The starting design is a nanobody of 120 residues, modelled against a largely helical face of a SelT/SelW/SelH family protein from an unclassified Psychrilyobacter. The target sequence may represent just one domain of that protein.

Target: MKPVLSIEFCISCGYEKRALTLMETFVRLYKNDVSSFNLIPSSGGAFEIKFEDLLIFSKRSEDRFPITEELLRTLDEKIRDKK

Starting nanobody: EVQLVESGGGLVQAGGSLRLSCAASGFTISDNIMYWYRQAPGKEREWVAAISSSGDTAYADSVKGRFTISRDNSKNTVYLQMNSLKPEDTAVYYCNVRLRVSRGSYRDYWGQGTQVTVSS

Predicted complex (target, then binder):
Amino acid sequence: MKPVLSIEFCISCGYEKRALTLMETFVRLYKNDVSSFNLIPSSGGAFEIKFEDLLIFSKRSEDRFPITEELLRTLDEKIRDKK
Amino acid sequence: EVQLVESGGGLVQAGGSLRLSCAASGFTISDNIMYWYRQAPGKEREWVAAISSSGDTAYADSVKGRFTISRDNSKNTVYLQMNSLKPEDTAVYYCNVRLRVSRGSYRDYWGQGTQVTVSS
Repeated sequence: MKPVLSIEFCISCGYEKRALTLMETFVRLYKNDVSSFNLIPSSGGAFEIKFEDLLIFSKRSEDRFPITEELLRTLDEKIRDKK
Repeated sequence: EVQLVESGGGLVQAGGSLRLSCAASGFTISDNIMYWYRQAPGKEREWVAAISSSGDTAYADSVKGRFTISRDNSKNTVYLQMNSLKPEDTAVYYCNVRLRVSRGSYRDYWGQGTQVTVSS
């Protein structure tokens, strides 16, 4: 079964543009490898990225936004390892 | 042996264009995500563009709409078309691939880089 890729983001913080921009990259690169792409409105300064049940980036933990290329490298590895 | 060789850099005036090439050997580019990075003097290396195994593309916000990554699988070569160049695009540009060496183990391969200098 193909994995799910999600971005949970703080809507009241104004992170929707960041989330949409990042999701566009994910869709363009992984549309054939992922069963669904989820945007999850949230609060508390969240910007949390999950691949299935695995939290691959947490703004709550890192106190920064993710660097896109680091996410791409991690996702590429996770996708290749499922094959 | 895995090798990546960049070419096509040079000096160009602002608003101009350049096309970079990355000739790959020792692996098949269409089986992998291929990346372009750049590094300006005194700055961290930054991601510029990627092309997936399926041929889909993604770009850093700073270059979106101006740069185009592409490939020619028959030549095992990746390209970066750079239009509307700005002085802030001045950097050494690197081609990169991350190859699986065993399950759960990956290694980065980098070219030597090609210098792009954009004058005002």

Residues are numbered sequentially along each chain, not by an antibody scheme. All structures here are predictions, and every effect on binding is computed from them rather than measured.

The nanobody uses both its loops and its framework. CDR3 lies along a charged helix of the target, with binder Arg98 pairing with Glu77, Arg100 with Asp81 and Asp108 with Arg73. Binder Tyr106 rests against Glu77, Arg80 and Asp81. Nearby, binder Tyr35, Tyr37 and Trp47 cover the target's Thr68, Glu69 and Leu72. CDR2 reaches a second patch, where binder Ala58 meets Leu29 and Asp56 forms a salt bridge with Lys31. This design is the first current lead, and each trial modifies whichever design holds that place.

## Position 104 in CDR3

How does p.Gly104Leu compare with the current lead? It is predicted to match it, so the lead stays.

Binder Gly104 only grazes the target's Asp81, and leucine finds no lasting contact. The neighbouring binder Arg103 loses its hydrogen bond to the Asp81 backbone at no apparent cost. This part of the loop seems peripheral, with little for a hydrophobic side chain to cover.

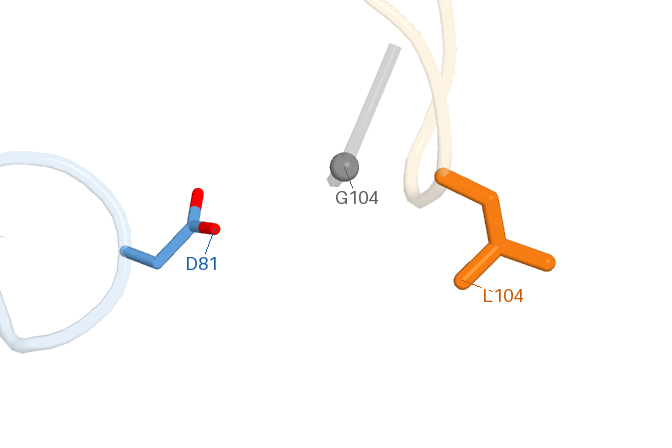
The p.Gly104Leu substitution near target Asp81, with the old side chain in gray, the new one in orange and the target in blue. Here and below, any dashes link polar atoms that lie close in one sampled model; the text goes by what most predictions agree on, which may be fewer bonds.

## Positions 98, 99 and 106

How do p.Arg98Gln, p.Leu99Phe and p.Tyr106Leu together change binding? They erode predicted binding severely and are dropped.

In the lead, binder Arg98 and Tyr106 hold the target's Glu77, Arg80 and Asp81 through packing and polar bonds, while Leu99 just brushes Arg80. The variant cannot be placed reliably on the target, so there are no new contacts to read. Disturbing two well-connected residues at once is a plausible cause, but no single substitution can be blamed.

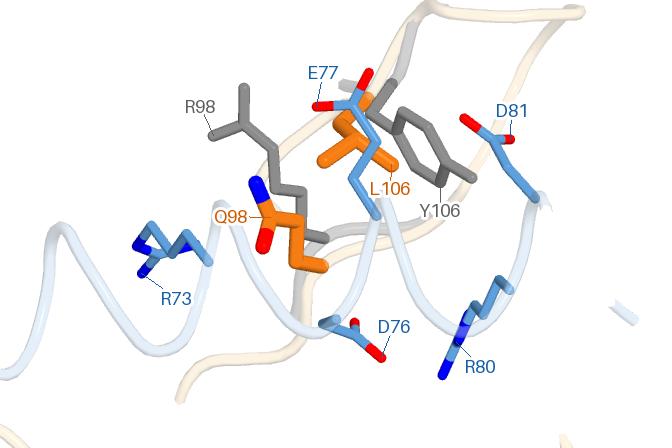
The p.Arg98Gln and p.Tyr106Leu substitutions, with target Arg73, Asp76, Glu77, Arg80 and Asp81.

## Lysine at 98

Would p.Arg98Lys leave binding unaffected? Yes, predicted binding is essentially the same, and arginine stays.

Lysine keeps the salt bridge to the target's Glu77 and the backbone hydrogen bond to Arg80. It adds a hydrogen bond to the backbone of Arg73, but still puts a positive charge near that residue's own. Elsewhere, binder Tyr35 gains a hydrogen bond to Asp76, while Ile33 loses touch with Asp76 and Arg100 and Arg103 lose bonds to Asp81. The exchange appears to come out even.

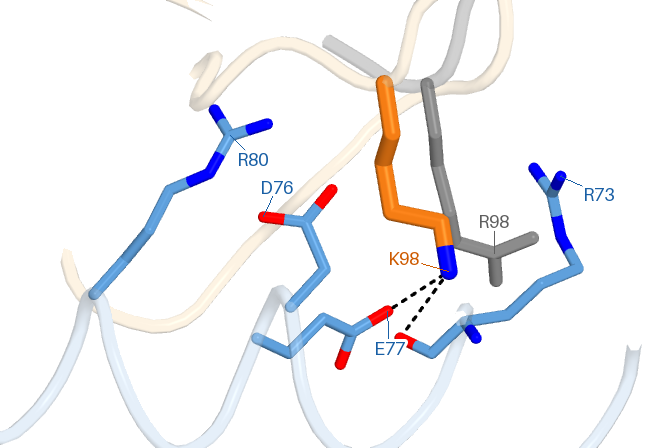
The p.Arg98Lys substitution, with target Arg73, Asp76, Glu77 and Arg80.

## Position 108

How does p.Asp108His fare against the current lead? The two are expected to perform about equally, and the lead is unchanged.

Binder Asp108 forms a salt bridge with the target's Arg73, whereas histidine simply lies against it. Binder Tyr37 and Asn96 lose their hydrogen bonds to Arg73, Ile33 leaves Asp76, and Ser52 settles against Leu29. The new packing may compensate, or the salt bridge may contribute less than its appearance suggests.

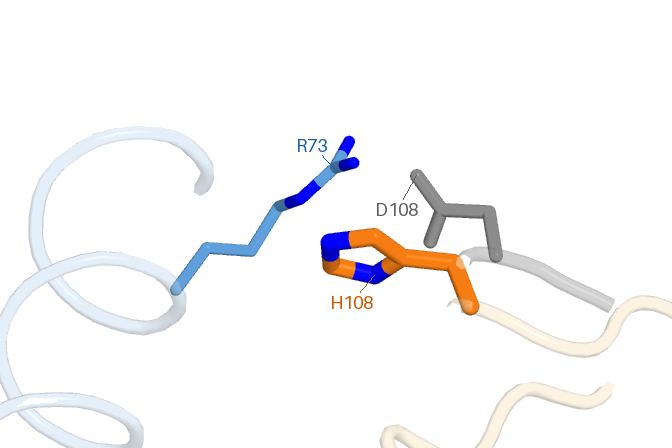
The p.Asp108His substitution beside target Arg73.

## Position 52 in CDR2

What does p.Ser52Asn do to binding? It boosts predicted binding, and this variant becomes the current lead.

Binder Ser52 hardly reaches the target's Leu29. Asparagine is a little longer, and its amide makes a hydrogen bond to the Leu29 backbone. Near the end of a helix, backbone carbonyls often lack partners within the helix and are available to a binder. With no other contacts changing, this bond is the likely source of the gain.

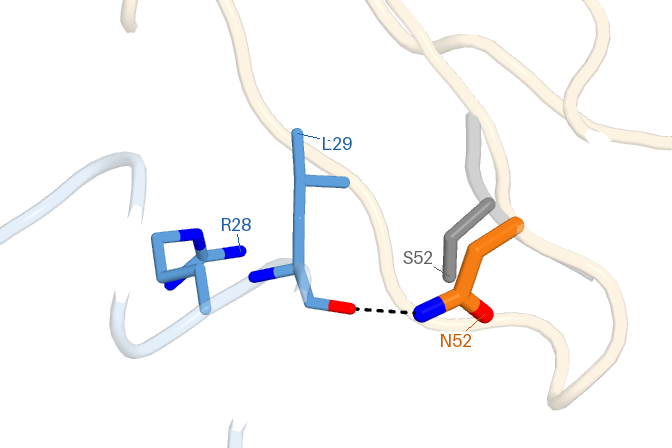
The p.Ser52Asn substitution, with target Arg28 and Leu29.

## Lysine at 98, alongside Asn52

Is binding unaffected by p.Arg98Lys now that Asn52 is in place? Yes, the prediction again barely moves, and the substitution is not kept.

Lysine reproduces arginine's contacts with the target's Arg73, Glu77 and Arg80, including the close approach of like charges. The extra hydrogen bonds return too, from Lys98 to the Arg73 backbone and from binder Tyr35 to Asp76. Nothing is lost this time, so an added hydrogen bond evidently does not guarantee a better design.

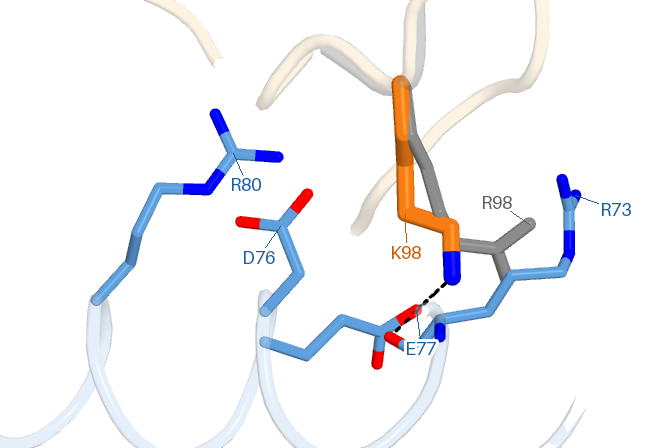
The p.Arg98Lys substitution, shown with target Arg73, Asp76, Glu77 and Arg80.

## Positions 32, 35 and 56

How does a design with p.Asn32Asp, p.Tyr35Asn and p.Asp56Gln compare with the current lead? It is predicted to fall far short and is discarded.

Binder Asp32 turns a hydrogen bond with the target's Arg80 into a salt bridge. However, Asn35 loses the tyrosine's packing against Leu72, and neutral Gln56 touches Lys31 without the former charge pairing. Binder Trp47 also comes away from Thr68, and Ala50 from Leu29. Lost hydrophobic cover and the broken bridge probably outweigh the new one, though their shares cannot be separated.

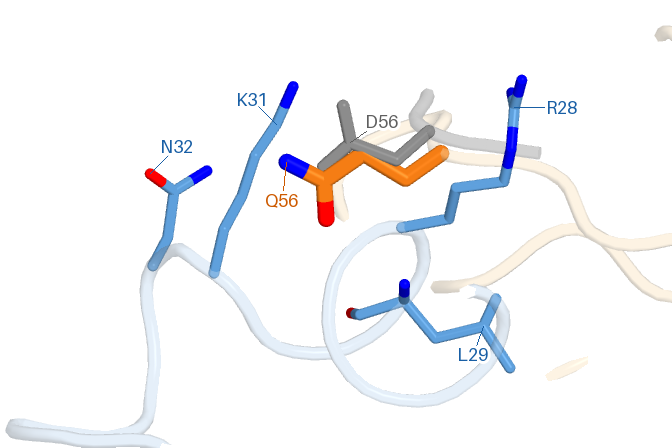
The p.Asp56Gln substitution, with target Arg28, Leu29, Lys31 and Asn32.

## Position 96

How does p.Asn96Trp change binding? It weakens predicted binding, so asparagine stays.

In the current lead, binder Asn96 makes only glancing contact with the target's Arg73. Tryptophan packs against it, a pairing that is often favourable for an aromatic ring. The contacts do not explain the decline, although so bulky a side chain may fit poorly here.

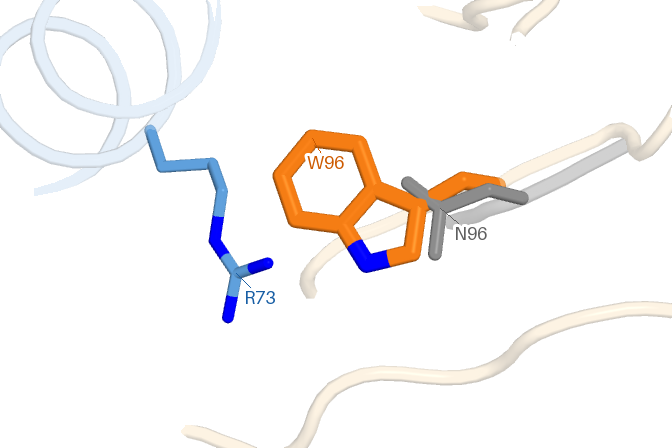
The p.Asn96Trp substitution beside target Arg73.

## Positions 56, 57 and 106

Would p.Asp56Gly, p.Thr57Ile and p.Tyr106Lys together leave binding as it is? No, predicted binding drops, and none is carried forward.

The binder loses the salt bridge from position 56 to the target's Lys31 and the backbone hydrogen bond from position 57 to Arg28. Lys106 touches only Glu77, where tyrosine also reached Arg80 and Asp81. Binder Tyr35 shifts from Leu72 to Arg73, Tyr37 gains contacts with Glu69 and Arg73, and Ala50 leaves Leu29. Both ends of the interface are loosened, and either could account for the result.

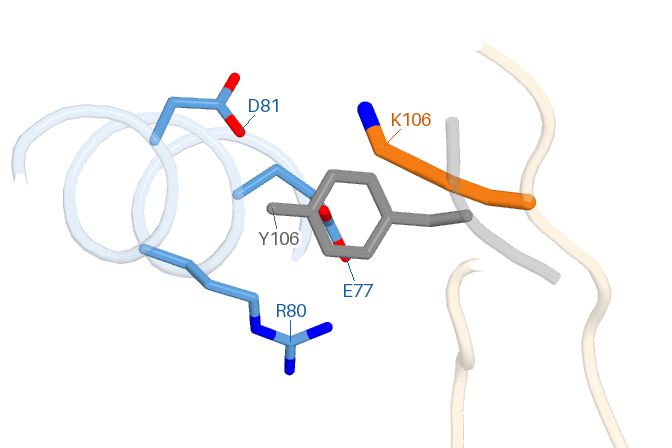
The p.Tyr106Lys substitution, with target Glu77, Arg80 and Asp81.

## Position 57

How does p.Thr57Gln measure up to the current lead? It is predicted to be about level, and threonine is retained.

The backbone hydrogen bond from binder position 57 to the target's Arg28 disappears, leaving glutamine only faintly in touch with Arg28 and Leu29. Binder Tyr106 also loses its bond to the Glu77 backbone. Neither seems essential, which hints that the previous trial suffered more from its other changes.

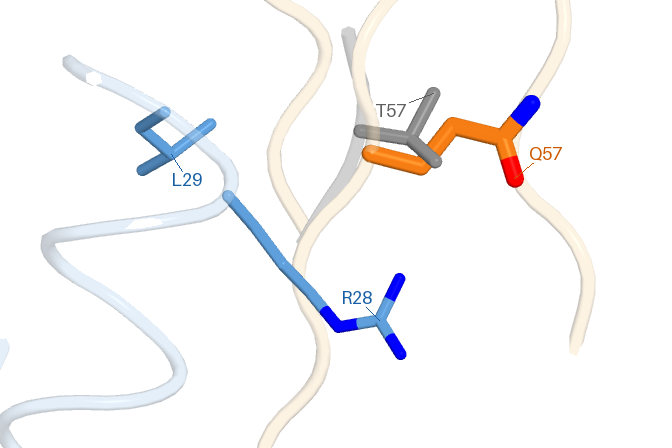
The p.Thr57Gln substitution, with target Arg28 and Leu29.

## Positions 56, 96 and 104

What happens to binding with p.Asp56Ile, p.Asn96Ser and p.Gly104Thr? Predicted binding falls sharply, and the lead stands.

No trustworthy arrangement of the complex emerges. Binder Asn96 and Gly104 have only marginal contacts in the lead, so suspicion falls on Asp56, whose pairing with the target's Lys31 cannot be supplied by isoleucine. That remains an inference, since the other substitutions could alter the shape of CDR3.

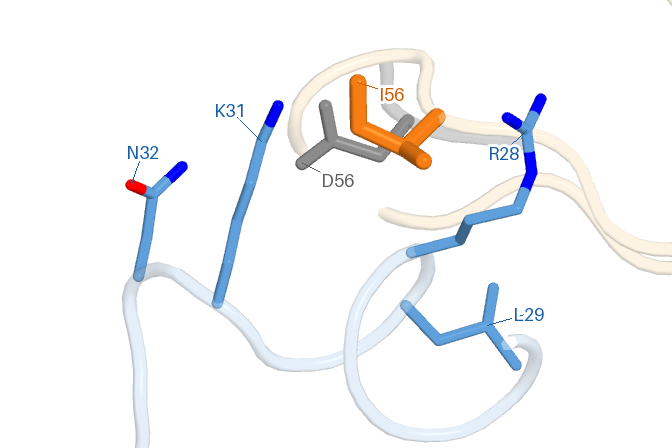
The p.Asp56Ile substitution, with target Arg28, Leu29, Lys31 and Asn32.

## Position 50

Is it true that p.Ala50Leu makes no difference to binding? No, predicted binding rises, and the variant takes over as the current lead.

Binder Ala50 touches the target's Leu29, while leucine reaches both Leu29 and Leu72. Spanning this hydrophobic patch between two helices probably explains the gain. Its surroundings adjust: binder Tyr35 moves from Leu72 to Arg73, and Tyr37 gains contacts with Glu69 and Arg73. Binder Trp47 gives up Thr68, and Lys64 loses its salt bridge to Glu24.

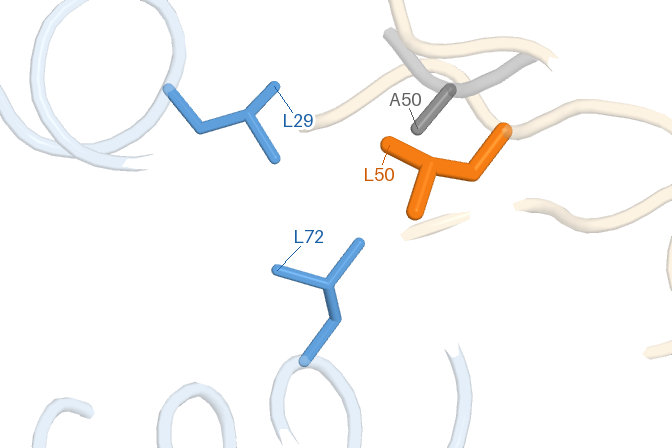
The p.Ala50Leu substitution, with target Leu29 and Leu72.

## Position 31 in CDR1

How does p.Asp31Ser compare with the current lead? It is expected to match it and is not adopted.

Neither aspartate nor serine at this binder position has a persistent contact with the target. Removing a charge that has no partner across the interface understandably changes little.

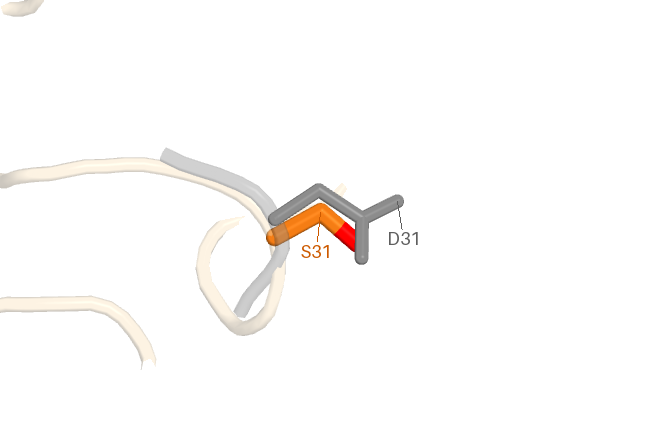
The p.Asp31Ser substitution, with no target residue near enough to draw.

## Position 106

How does p.Tyr106Glu affect binding? It erodes predicted binding, so tyrosine remains.

Binder Tyr106 spreads over the target's Glu77, Arg80 and Asp81, hydrogen bonding to Asp81 and the Glu77 backbone. Glutamate gains a salt bridge to Arg80, but sacrifices those contacts and brings a negative charge close to both acidic residues. A broad, neutral ring appears to suit this patch of mixed charge better.

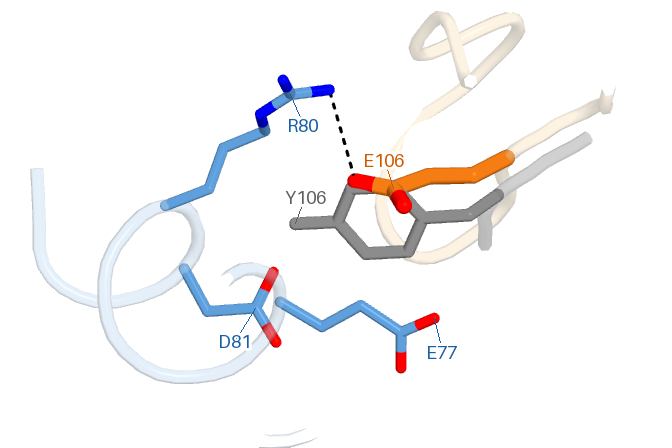
The p.Tyr106Glu substitution, with target Glu77, Arg80 and Asp81.

## Positions 50, 56 and 104

Would binding be unaffected by p.Leu50Glu, p.Asp56Ser and p.Gly104Ala together? No, it is predicted to drop steeply, and the set is rejected.

The nanobody adopts a different pose. Binder Glu50 abandons the target's Leu29 and Leu72 and merely skims Gly44, Ser56 has no stable partner, and Ala104 lands against Thr74. Placing a charge at the hydrophobic patch while removing the bridge to Lys31 plausibly makes the original site unattractive, though neither change is tested alone.

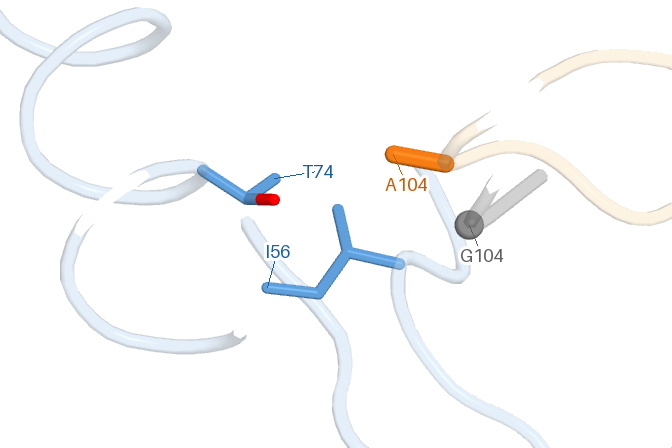
The p.Gly104Ala substitution near target Ile56 and Thr74, with the old binder laid onto the new pose.

## Positions 29, 50 and 98

How does the combination of p.Ile29Val, p.Leu50Ala and p.Arg98Tyr compare with the current lead? It is predicted to outperform it and becomes the new lead.

Binder Tyr98 packs along the target's Arg73, Asp76 and Glu77. It replaces the salt bridge to Glu77 with a hydrogen bond, keeps the backbone bond to Arg80, and removes the positive charge beside Arg73. Binder position 29 has no steady contact before or after.

Ala50 touches only Leu29, but binder Tyr35 returns from Arg73 to cover Leu72. Binder Arg45 gains a salt bridge to Glu69 and Trp47 meets Thr25, while Ile33 leaves Asp76 and Tyr37 loses its hydrogen bond to Glu69. Tyr98 is the likeliest contributor, especially as leucine at 50 helped earlier, but the gain belongs to the combination.

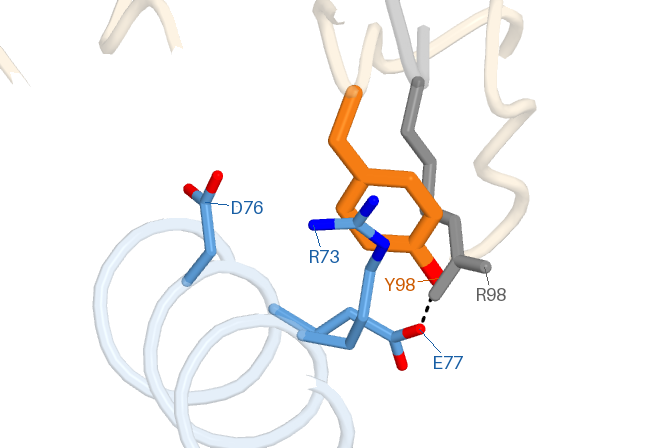
The p.Arg98Tyr substitution, with target Arg73, Asp76 and Glu77.

## What this target wants

The best design overall carries p.Ile29Val, p.Ser52Asn and p.Arg98Tyr, with position 50 back at its original alanine. It is predicted to bind far better than the starting design, and its interface is modelled with confidence.

Final nanobody: EVQLVESGGGLVQAGGSLRLSCAASGFTVSDNIMYWYRQAPGKEREWVAAINSSGDTAYADSVKGRFTISRDNSKNTVYLQMNSLKPEDTAVYYCNVYLRVSRGSYRDYWGQGTQVTVSS

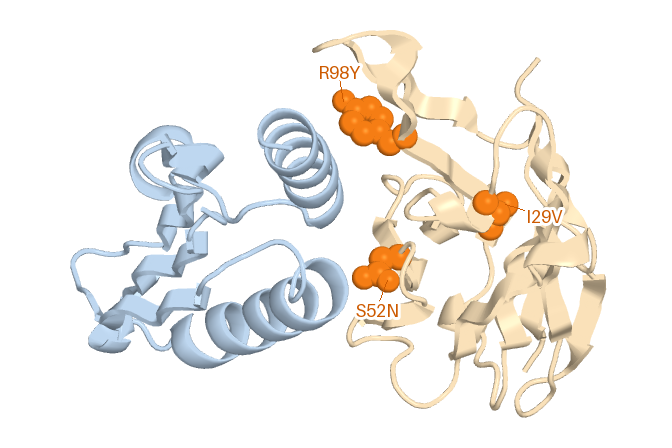
The whole final complex, with the target in pale blue, the binder in pale orange and side chains that differ from the start as orange spheres.

Along the target's charged helix, from Arg73 to Asp81, the predictions favor broad aromatic side chains that can also hydrogen bond. Binder Tyr106 has direct support, while Tyr98 is supported as part of a combination. Binder Arg100 and Asp108 supply flanking salt bridges, though histidine serves about as well at 108.

Over the target's Leu29 and Leu72, the predictions favor hydrophobic cover from binder Tyr35, Trp47 and an alanine or leucine at 50. At the edge of that patch, they favor Asn52 for its bond to the Leu29 backbone. Binder Asp56, opposite Lys31, also looks worth keeping: every design without it does worse, although each carries other substitutions too.

The choices to avoid are glutamate at binder position 106, tryptophan at 96, and probably a charge at 50 or a small polar residue at 35. Single substitutions at 31, 57 and 104 make little difference. Across these predictions, a new contact helps only when it also suits the charges and packing around it.